The nanobody in this run covers a patch of mixed character on a Microbulbifer protein annotated as containing a glycosyl transferase family 28 C-terminal domain. Strands run through the middle of the patch, with loops on one side and a helix bearing both hydrophobic and acidic side chains on the other.

The target sequence: MSLIFLTTGTRAPFDRLVRIVDHWAEKNPGVQIVAQIGTGRYRPRHIEATRFLCRGDYQVLARDCRLMIAHAGMGSVLSALEHGKPLVMMPRNDLHGECTNDHQFGTARRISGLPGVYTVHNAAQLIQRLDNHHELRAPDQMQASPRQLELAQFIMGFIKQLPQYESLEN

The starting nanobody: QVQLVESGGGLVQAEGSLRLSCLVSGDTIDGATIGWYRQAPGKQREFVARILVSDILDYADSVRGRFTISKDNSKKTLYLQMGSLQPEDTAVYYCRLRRDREYWGQGTQVTVSS

Backbone model:
């Protein structure tokens, strides 16, 4: 039985993402999904959701999952790269009132170029990736371009030098 | 085929302790989410505590620090150690196992007198 780890971070709700994944899980009962949904108001019925995870539990889920689904957060990307997991990432959208910080736009564009990161923008794209989740490749399984490899190495090298690396998530 | 049988409920004084057990037959509990829910008279069933996959412990705020959830995979048994019990903890306590679908026990009554 496969484990999928969904996180929306802890700073802002992302009910649109959680709702899509919950509805997909209803039709895919053989897949176990554990979700950190933060301050979201949507109450999922087909996935195991909690509001907040301590750092240790977050790391255990990132390590043990086959696939991460997340908002466009630096911590989620870093955890997926660190643990060698494919990441399906949905950026928050101003048209849905979901953005909390203007600085994230440039960062989201840069992290979409990383190997093993699959960016989706709407329900149809997300469902298509989830329907084919067994085909999503981990970063080390990608035939990455030289640019993708340089970006991943740069990000991981920069991150390992930060004294509060583990506090960047959420 | 999968069956969950709760035991260990009863009457206890406020500030007392009680230990619930849930025996699972017909399947393993390793690699599954298993937990406790409760329902007081006239109220909706509410989450109490669970062990998620990867053995992550998750507690409702109302019981954090007072209740301890644990399991023994070899005995296919889930436990709930309840301490510092209060009258508002009075409820029927249900065991829940989630794998490919949800399984529920029939419940065990816990009554906390003041």
């Amino acid at each position: 039985m496969s484990l999928i780890f969904l996180t929306t971070g802890t700073r802002a709700p992302f009910d649109r993402l959680v709702r899509i994944v919950d509805h997909w899980a209803e039709k895919n009962p053989g897949v176990q999904i554990v979700a950190q949904i933060g301050t979201g108001r949507y109450r999922p019925r087909h996935i195991e959701a909690t509001r907040f995870l301590c750092r240790g539990d977050y790391q255990v889920l990132a390590r043990d999952c086959r696939l991460m689904i997340a908002h466009a957060g630096m911590g989620s990307v870093l955890s997926a790269l660190e643990h060698g997991k494919p990441l399906v990432m949905m950026p928050r959208n101003d048209l849905h009132g979901e953005c909390t910080n203007d600085h994230q736009f440039g960062t989201a564009r840069r992290i979409s170029g990383l190997p093993g990161v699959y960016t989706v923008h709407n329900a149809a794209q997300l469902i298509q990736r989830l329907d084919n989740h067994h085909e999503l490749r981990a970063p080390d399984q990608m035939q990455a371009s030289p640019r993708q490899l340089e970006l991943a190495q740069f990000i991981m090298g920069f991150i390992k030098q930060l004294p509060q690396y583990e506090s960047l998530e959420n | 085929q999968v069956q969950l049988v709760e035991s260990g409920g009863g009457l206890v004084q406020a500030e007392g302790s009680l230990r619930l057990s849930c025996l699972v037959s017909g399947d393993t509990i390793d690699g599954a989410t298993i937990g406790w829910y409760r329902q007081a008279p006239g109220k909706q069933r509410e989450f109490v505590a669970r062990i998620l996959v990867s053995d992550i412990l998750d507690y409702a705020d109302s019981v954090r620090g007072r209740f301890t959830i644990s399991k023994d995979n070899s005995k296919k048994t889930l436990y709930l150690q309840m301490g510092s019990l209060q009258p508002e903890d009075t409820a029927v306590y249900y065991c829940r196992l989630r794998r490919d679908r949800e399984y529920w026990g029939q419940g065990t009554q816990v009554t906390v007198s003041s």

Residues are numbered sequentially along each chain, not by an antibody scheme. Every structure and every verdict on binding here comes from computation, not from experiment.

At the start, the binder's R50 and R96 form salt bridges to the target's strand residue E48, with binder T33 and L52 nestled against it. CDR2 reaches across to the helix, where binder S54 hydrogen bonds to target D64 and binder I56 lies against target D57, V60 and L61. All mutations are in the binder, and each mutant is built from and compared with the current lead, initially the starting design.

## D100G

What happens when D100G strips an acidic side chain from CDR3? Computed binding goes up, and this mutant becomes the current lead.

The aspartate only grazes the target's M1 and P29, and glycine just brushes P29. The larger changes are elsewhere: binder R98 moves its backbone hydrogen bond from target H46 to R45 and settles against E48, while binder D58 loses its hydrogen bond to target T50. Glycine's flexibility may let the loop place R98 better.

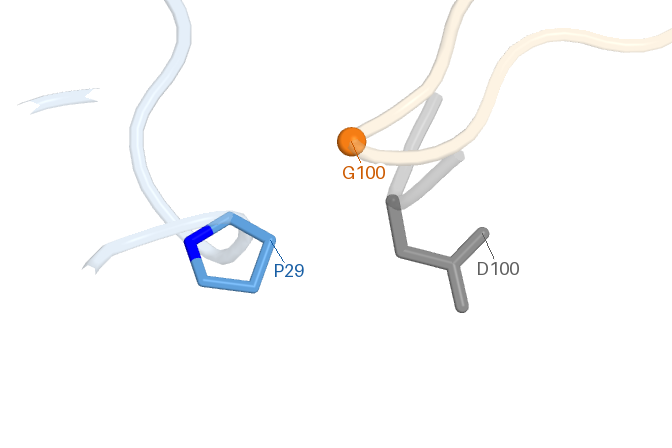
D100G near target P29, with the old side chain in gray, the new one in orange and target residues in blue. Only one of the repeated predictions is pictured each time, with dashes for its possible hydrogen bonds; only those that persist from model to model count as bonds in the text.

## T33N/D58S/R98Q

How does T33N/D58S/R98Q, with a change in each CDR, fare? It is predicted to bind far worse, and no reliable pose emerges.

In the current lead, T33 and R98 both touch target E48, R98 through a salt bridge, while D58 only skims target T50. Neutral glutamine cannot make that salt bridge, a plausible cost, though the mutations aren't tested separately.

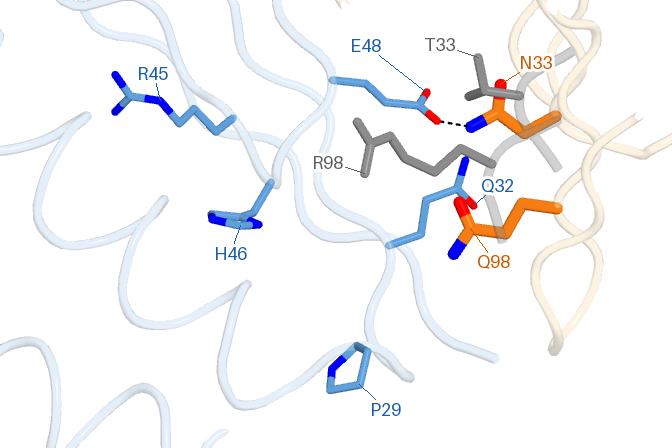
R98Q and T33N with target P29, Q32, R45, H46 and E48.

## V53Q/S54N/R99I

And V53Q/S54N/R99I, which alters CDR2 and CDR3? Predicted binding is sharply reduced, and the complex cannot be modelled with confidence.

V53 rests on target L3, S54 hydrogen bonds to target D64, and R99 hardly reaches the target. Polar glutamine may be a poor neighbor for leucine, and asparagine, though able to hydrogen bond, needs more room than serine.

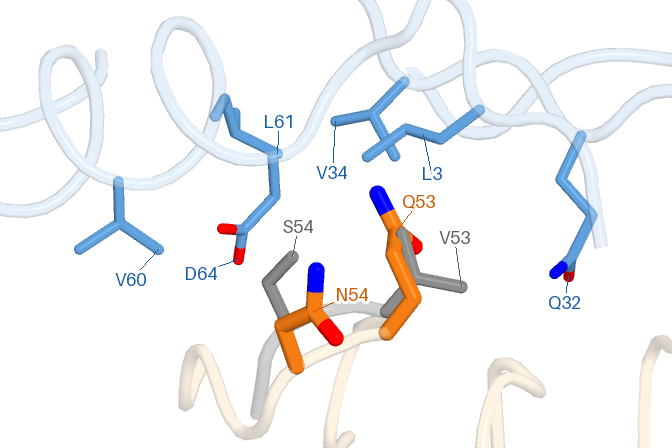
S54N and V53Q, overlaid on the earlier pose, near target L3, V34 and D64.

## G31N/T33A/I56V

What does G31N/T33A/I56V do? Predicted binding is essentially unchanged, so the current lead stays.

N31 keeps glycine's backbone hydrogen bond to target Q32, and A33 still touches target E48. The shorter V56 holds on to target D57 and L61 but loses V60. Meanwhile binder V53 gains contact with target Q32, and binder D58 regains its hydrogen bond to target T50. Gains and losses may be cancelling.

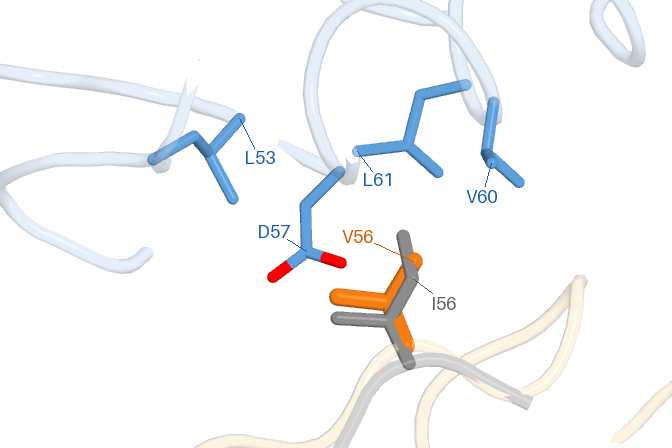
I56V beside target L53, D57, V60 and L61.

## D58F

What if D58F puts an aromatic ring in CDR2? The mutant underperforms badly in silico.

D58 sits at the margin, just within reach of target T50. F58 instead lies against target L3, V60 and L61, but the nanobody docks differently. The ring may favor this hydrophobic patch at the expense of the original arrangement, so its new contacts are no simple addition to the old interface.

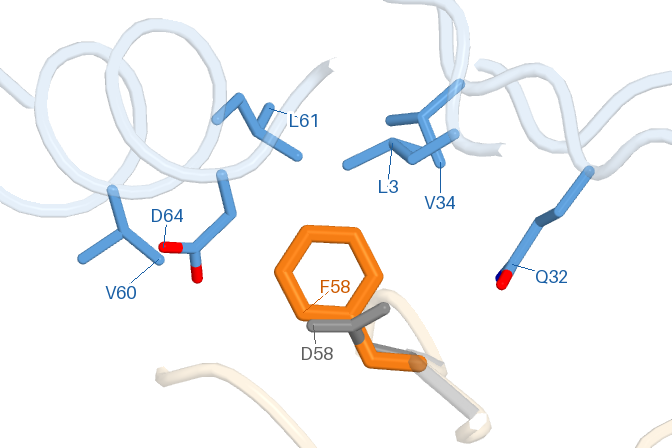
D58F near target L3, V60 and L61, with the old binder overlaid on the new pose.

## L52E/S54R/R96H

How does the rearrangement of charge in L52E/S54R/R96H play out? It is computed to be strongly unfavorable, with no dependable pose.

L52 and R96 both contact target E48. Glutamate would put like charges together, and histidine, short and mostly neutral, is a weak substitute in a salt bridge. Arginine at 54 could in principle pair with target D64, but it is much larger than the serine bonded there.

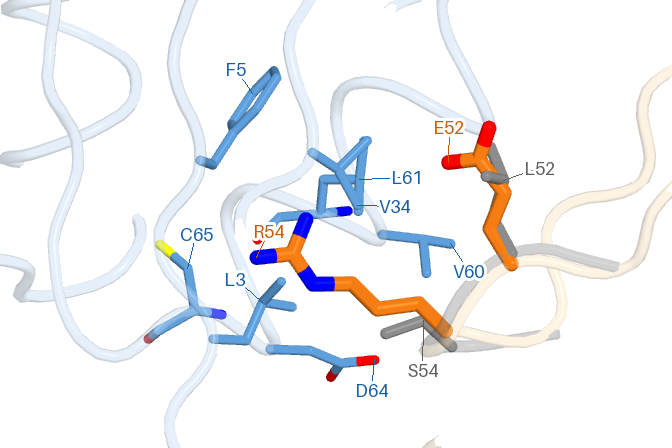
S54R and L52E, overlaid on the earlier pose, near target V34, L61 and D64.

## R50V/S54I/I56H

What about R50V/S54I/I56H, all within CDR2? Computed binding goes down steeply, and the binder's placement becomes uncertain.

Valine can reproduce neither R50's salt bridge to target E48 nor its hydrogen bond to the backbone of target A49. Isoleucine has no hydroxyl for target D64, and histidine brings a polar ring to I56's spot beside target V60 and L61. Any of these could be responsible.

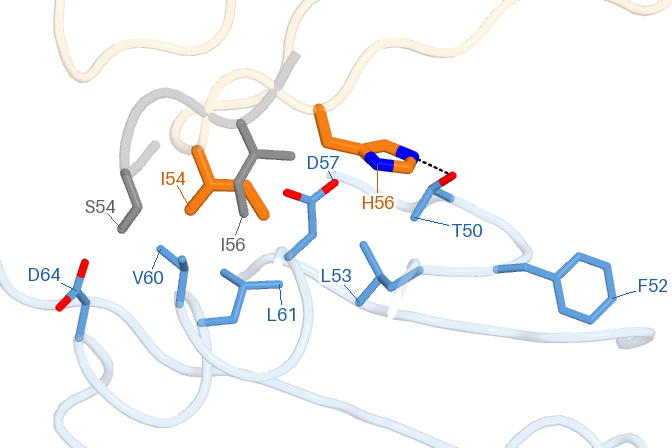
I56H and S54I with target D57, V60, L61 and D64.

## L52I/I56R/G100L

Where does L52I/I56R/G100L leave the design? It is predicted to bind much worse and has no trustworthy pose.

Isoleucine reshapes the side chain next to target E48, and leucine removes glycine's freedom near target P29. Arginine at 56 might reach target D57, but it also brings charge to the hydrophobic V60 and L61, which may suit isoleucine better.

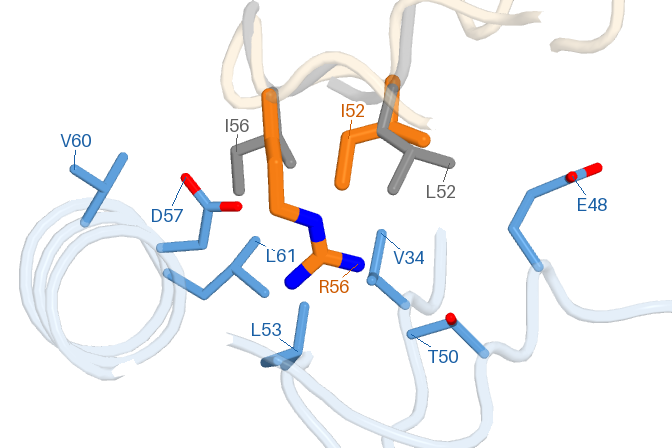
I56R and L52I, overlaid on the earlier pose, near target E48, D57, V60 and L61.

## L52D

What is the effect of L52D by itself? Predicted binding is greatly reduced, and no convincing complex forms in the model.

Here the cause is a single mutation. Leucine lies against target E48, and aspartate replaces that nonpolar surface with a carboxylate. Charge repulsion and lost packing are both likely contributors, which also fits the earlier mutant containing L52E.

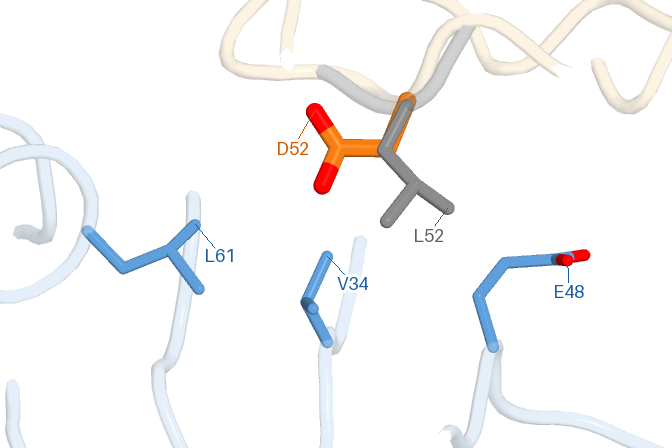
L52D, overlaid on the earlier pose, with target V34, E48 and L61.

## G31N

How does G31N behave on its own in CDR1? It outperforms the current lead in silico and takes its place.

The backbone hydrogen bond to target Q32 is present before and after, so the contacts don't explain the gain. Since G31N/T33A/I56V is neutral, T33A, I56V or the pair probably offsets the benefit in that mutant.

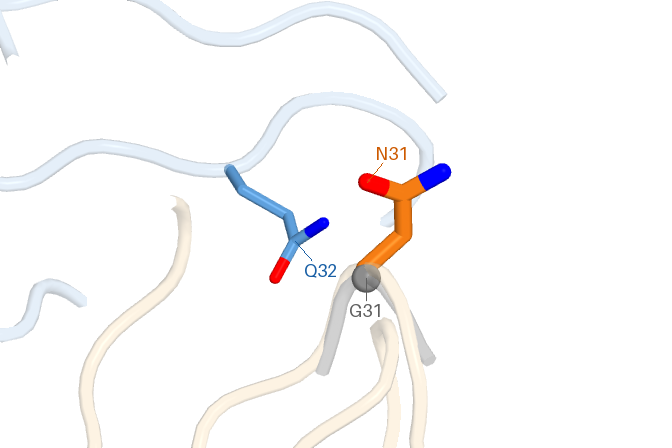
G31N beside target Q32.

## N31D/A32S/S54F

What comes of N31D/A32S/S54F? Computed binding goes down by a wide margin.

D31 gives up the backbone hydrogen bond to target Q32 and touches target M1 instead, as does binder V53. S32, like the alanine, makes only glancing contact. F54 spreads over target M1, L3, V60, L61 and D64, but serine's hydrogen bond to D64 is gone. The extra hydrophobic contact apparently doesn't make up for what is lost.

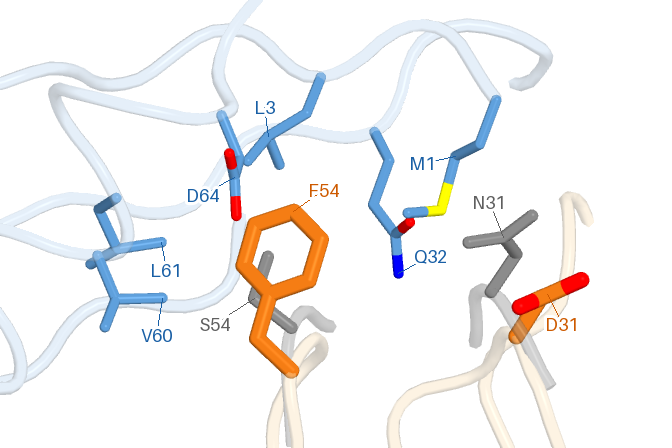
S54F and N31D with target M1, L3, Q32, V60, L61 and D64.

## R50N/S54L/R98F

What follows when R50N/S54L/R98F replaces two arginines and a serine? The combination is computed to be highly unfavorable.

N50 scarcely reaches target E48, losing both the salt bridge and the hydrogen bond to target A49. F98 lies along target H46, I47 and E48, without arginine's salt bridge or its bond to the R45 backbone. L54 meets target L3, V60, L61 and D64 but cannot hydrogen bond as serine does, and binder L52 loses touch with E48. Nonpolar contact seems a poor trade for this polar network.

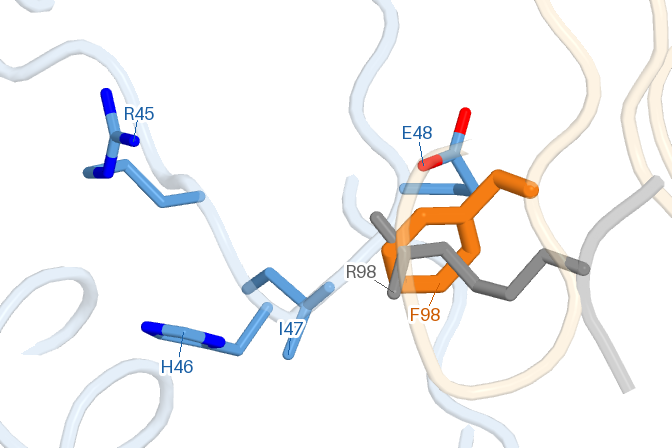
R98F with target R45, H46, I47 and E48.

## T33H/L52F/V53L

How do the larger side chains of T33H/L52F/V53L fare? The mutant falls far behind in silico, without a credible pose.

T33 and L52 sit against target E48, and V53 against target L3. Two rings and a longer aliphatic chain may crowd this strand surface, although no single mutation can be blamed.

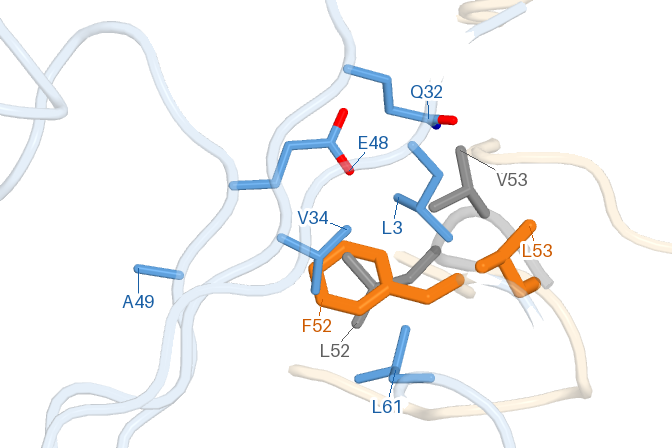
V53L and L52F near target L3, V34 and E48.

## A32V/V53P/R101G

What does A32V/V53P/R101G bring? Predicted binding is improved, making this the current lead.

P53 keeps valine's contact with target L3 and adds target V34. V32 still only brushes target Q32, and position 101 has no stable contact before or after, though nearby binder R99 now leans on target M1. Proline's compact ring may fit the strands well while stiffening CDR2, but this mutant alone cannot assign the credit.

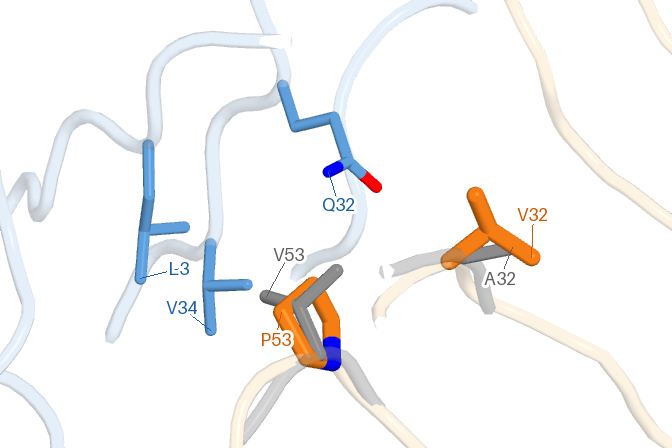
V53P and A32V with target L3, Q32 and V34.

## I56H/D58Q/G100N

What about the polar substitutions of I56H/D58Q/G100N? The mutant is predicted to bind far worse, and its pose is unresolved.

D58 and G100 make only faint contacts, whereas I56 lies firmly against target D57, V60 and L61. That makes histidine the natural suspect, though losing glycine's flexibility could matter too.

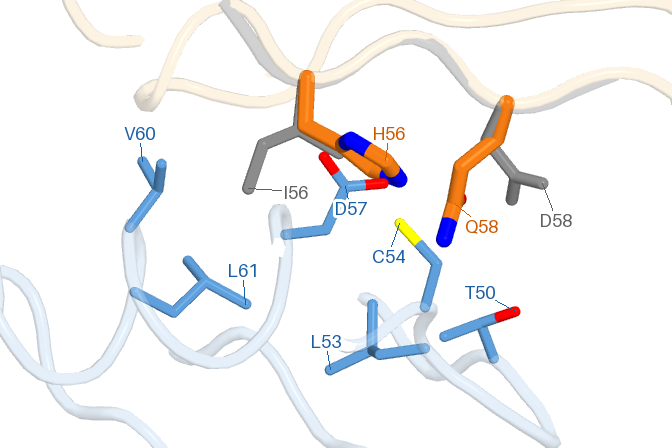
I56H and D58Q, overlaid on the earlier pose, near target T50, D57, V60 and L61.

## P53V

What happens when P53V restores the original valine? Computed binding goes down, so proline stays.

Valine still touches target L3 but loses V34. This reversion isolates position 53 and shows that proline contributes to the prediction, probably through that broader hydrophobic contact. It leaves open whether A32V and R101G add anything.

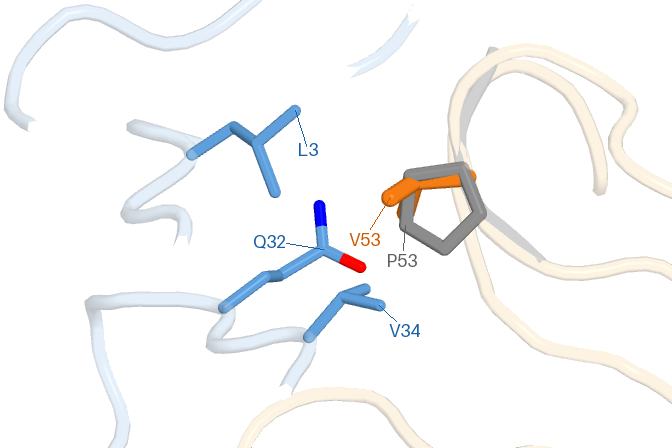
P53V with target L3, Q32 and V34.

## V32I/L52V/S54F

How does V32I/L52V/S54F compare? Predicted binding is severely reduced, with no well-defined pose.

V32 is only loosely in touch with target Q32, so the other changes look more consequential. Valine shortens the side chain against target E48, and phenylalanine again removes serine's hydrogen bond to target D64.

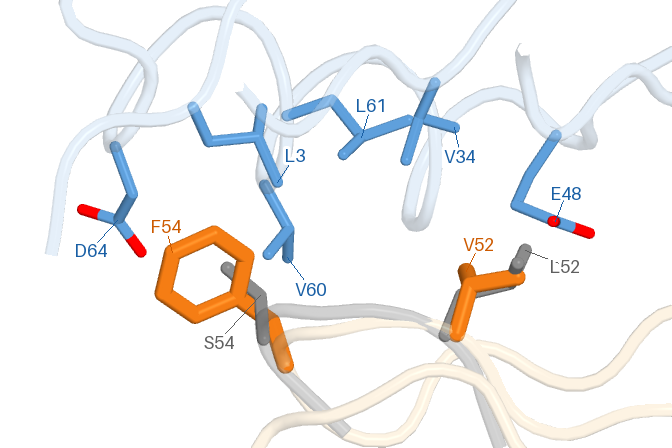
S54F and L52V near target E48, V60, L61 and D64.

## What the target asks of a binder

The best design carries G31N/A32V/V53P/D100G/R101G. It is predicted to bind far better than the start, with a confidently modelled interface.

Its sequence: QVQLVESGGGLVQAEGSLRLSCLVSGDTIDNVTIGWYRQAPGKQREFVARILPSDILDYADSVRGRFTISKDNSKKTLYLQMGSLQPEDTAVYYCRLRRGGEYWGQGTQVTVSS

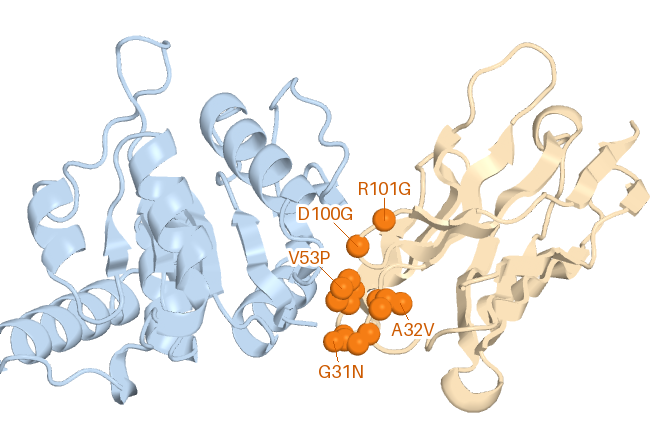
The final complex, with the target in pale blue, the binder in pale orange and side chains that differ from the start as orange spheres.

The predictions favor positive charge around target E48, supplied by binder R50, R96 and R98, with R50 and R98 also bonding to the target backbone at A49 and R45. Next to E48 they favor leucine at binder position 52, where aspartate alone is very costly.

Across the rest of the patch, they favor proline at binder 53 against target L3 and V34, a small serine at 54 bonded to target D64, and an aliphatic residue such as isoleucine at 56 against target V60 and L61. The cases for the arginines, S54 and I56 rest on contacts and combined mutations, so they are less certain. At the edges, binder N31 and G100 each improve computed binding.

The models argue against acid beside target E48, against removing its arginine partners, and against adding bulk at binder 54 or a phenylalanine at 58. Mutants that gain hydrophobic contact while losing polar bonds or the original pose are predicted to bind much worse.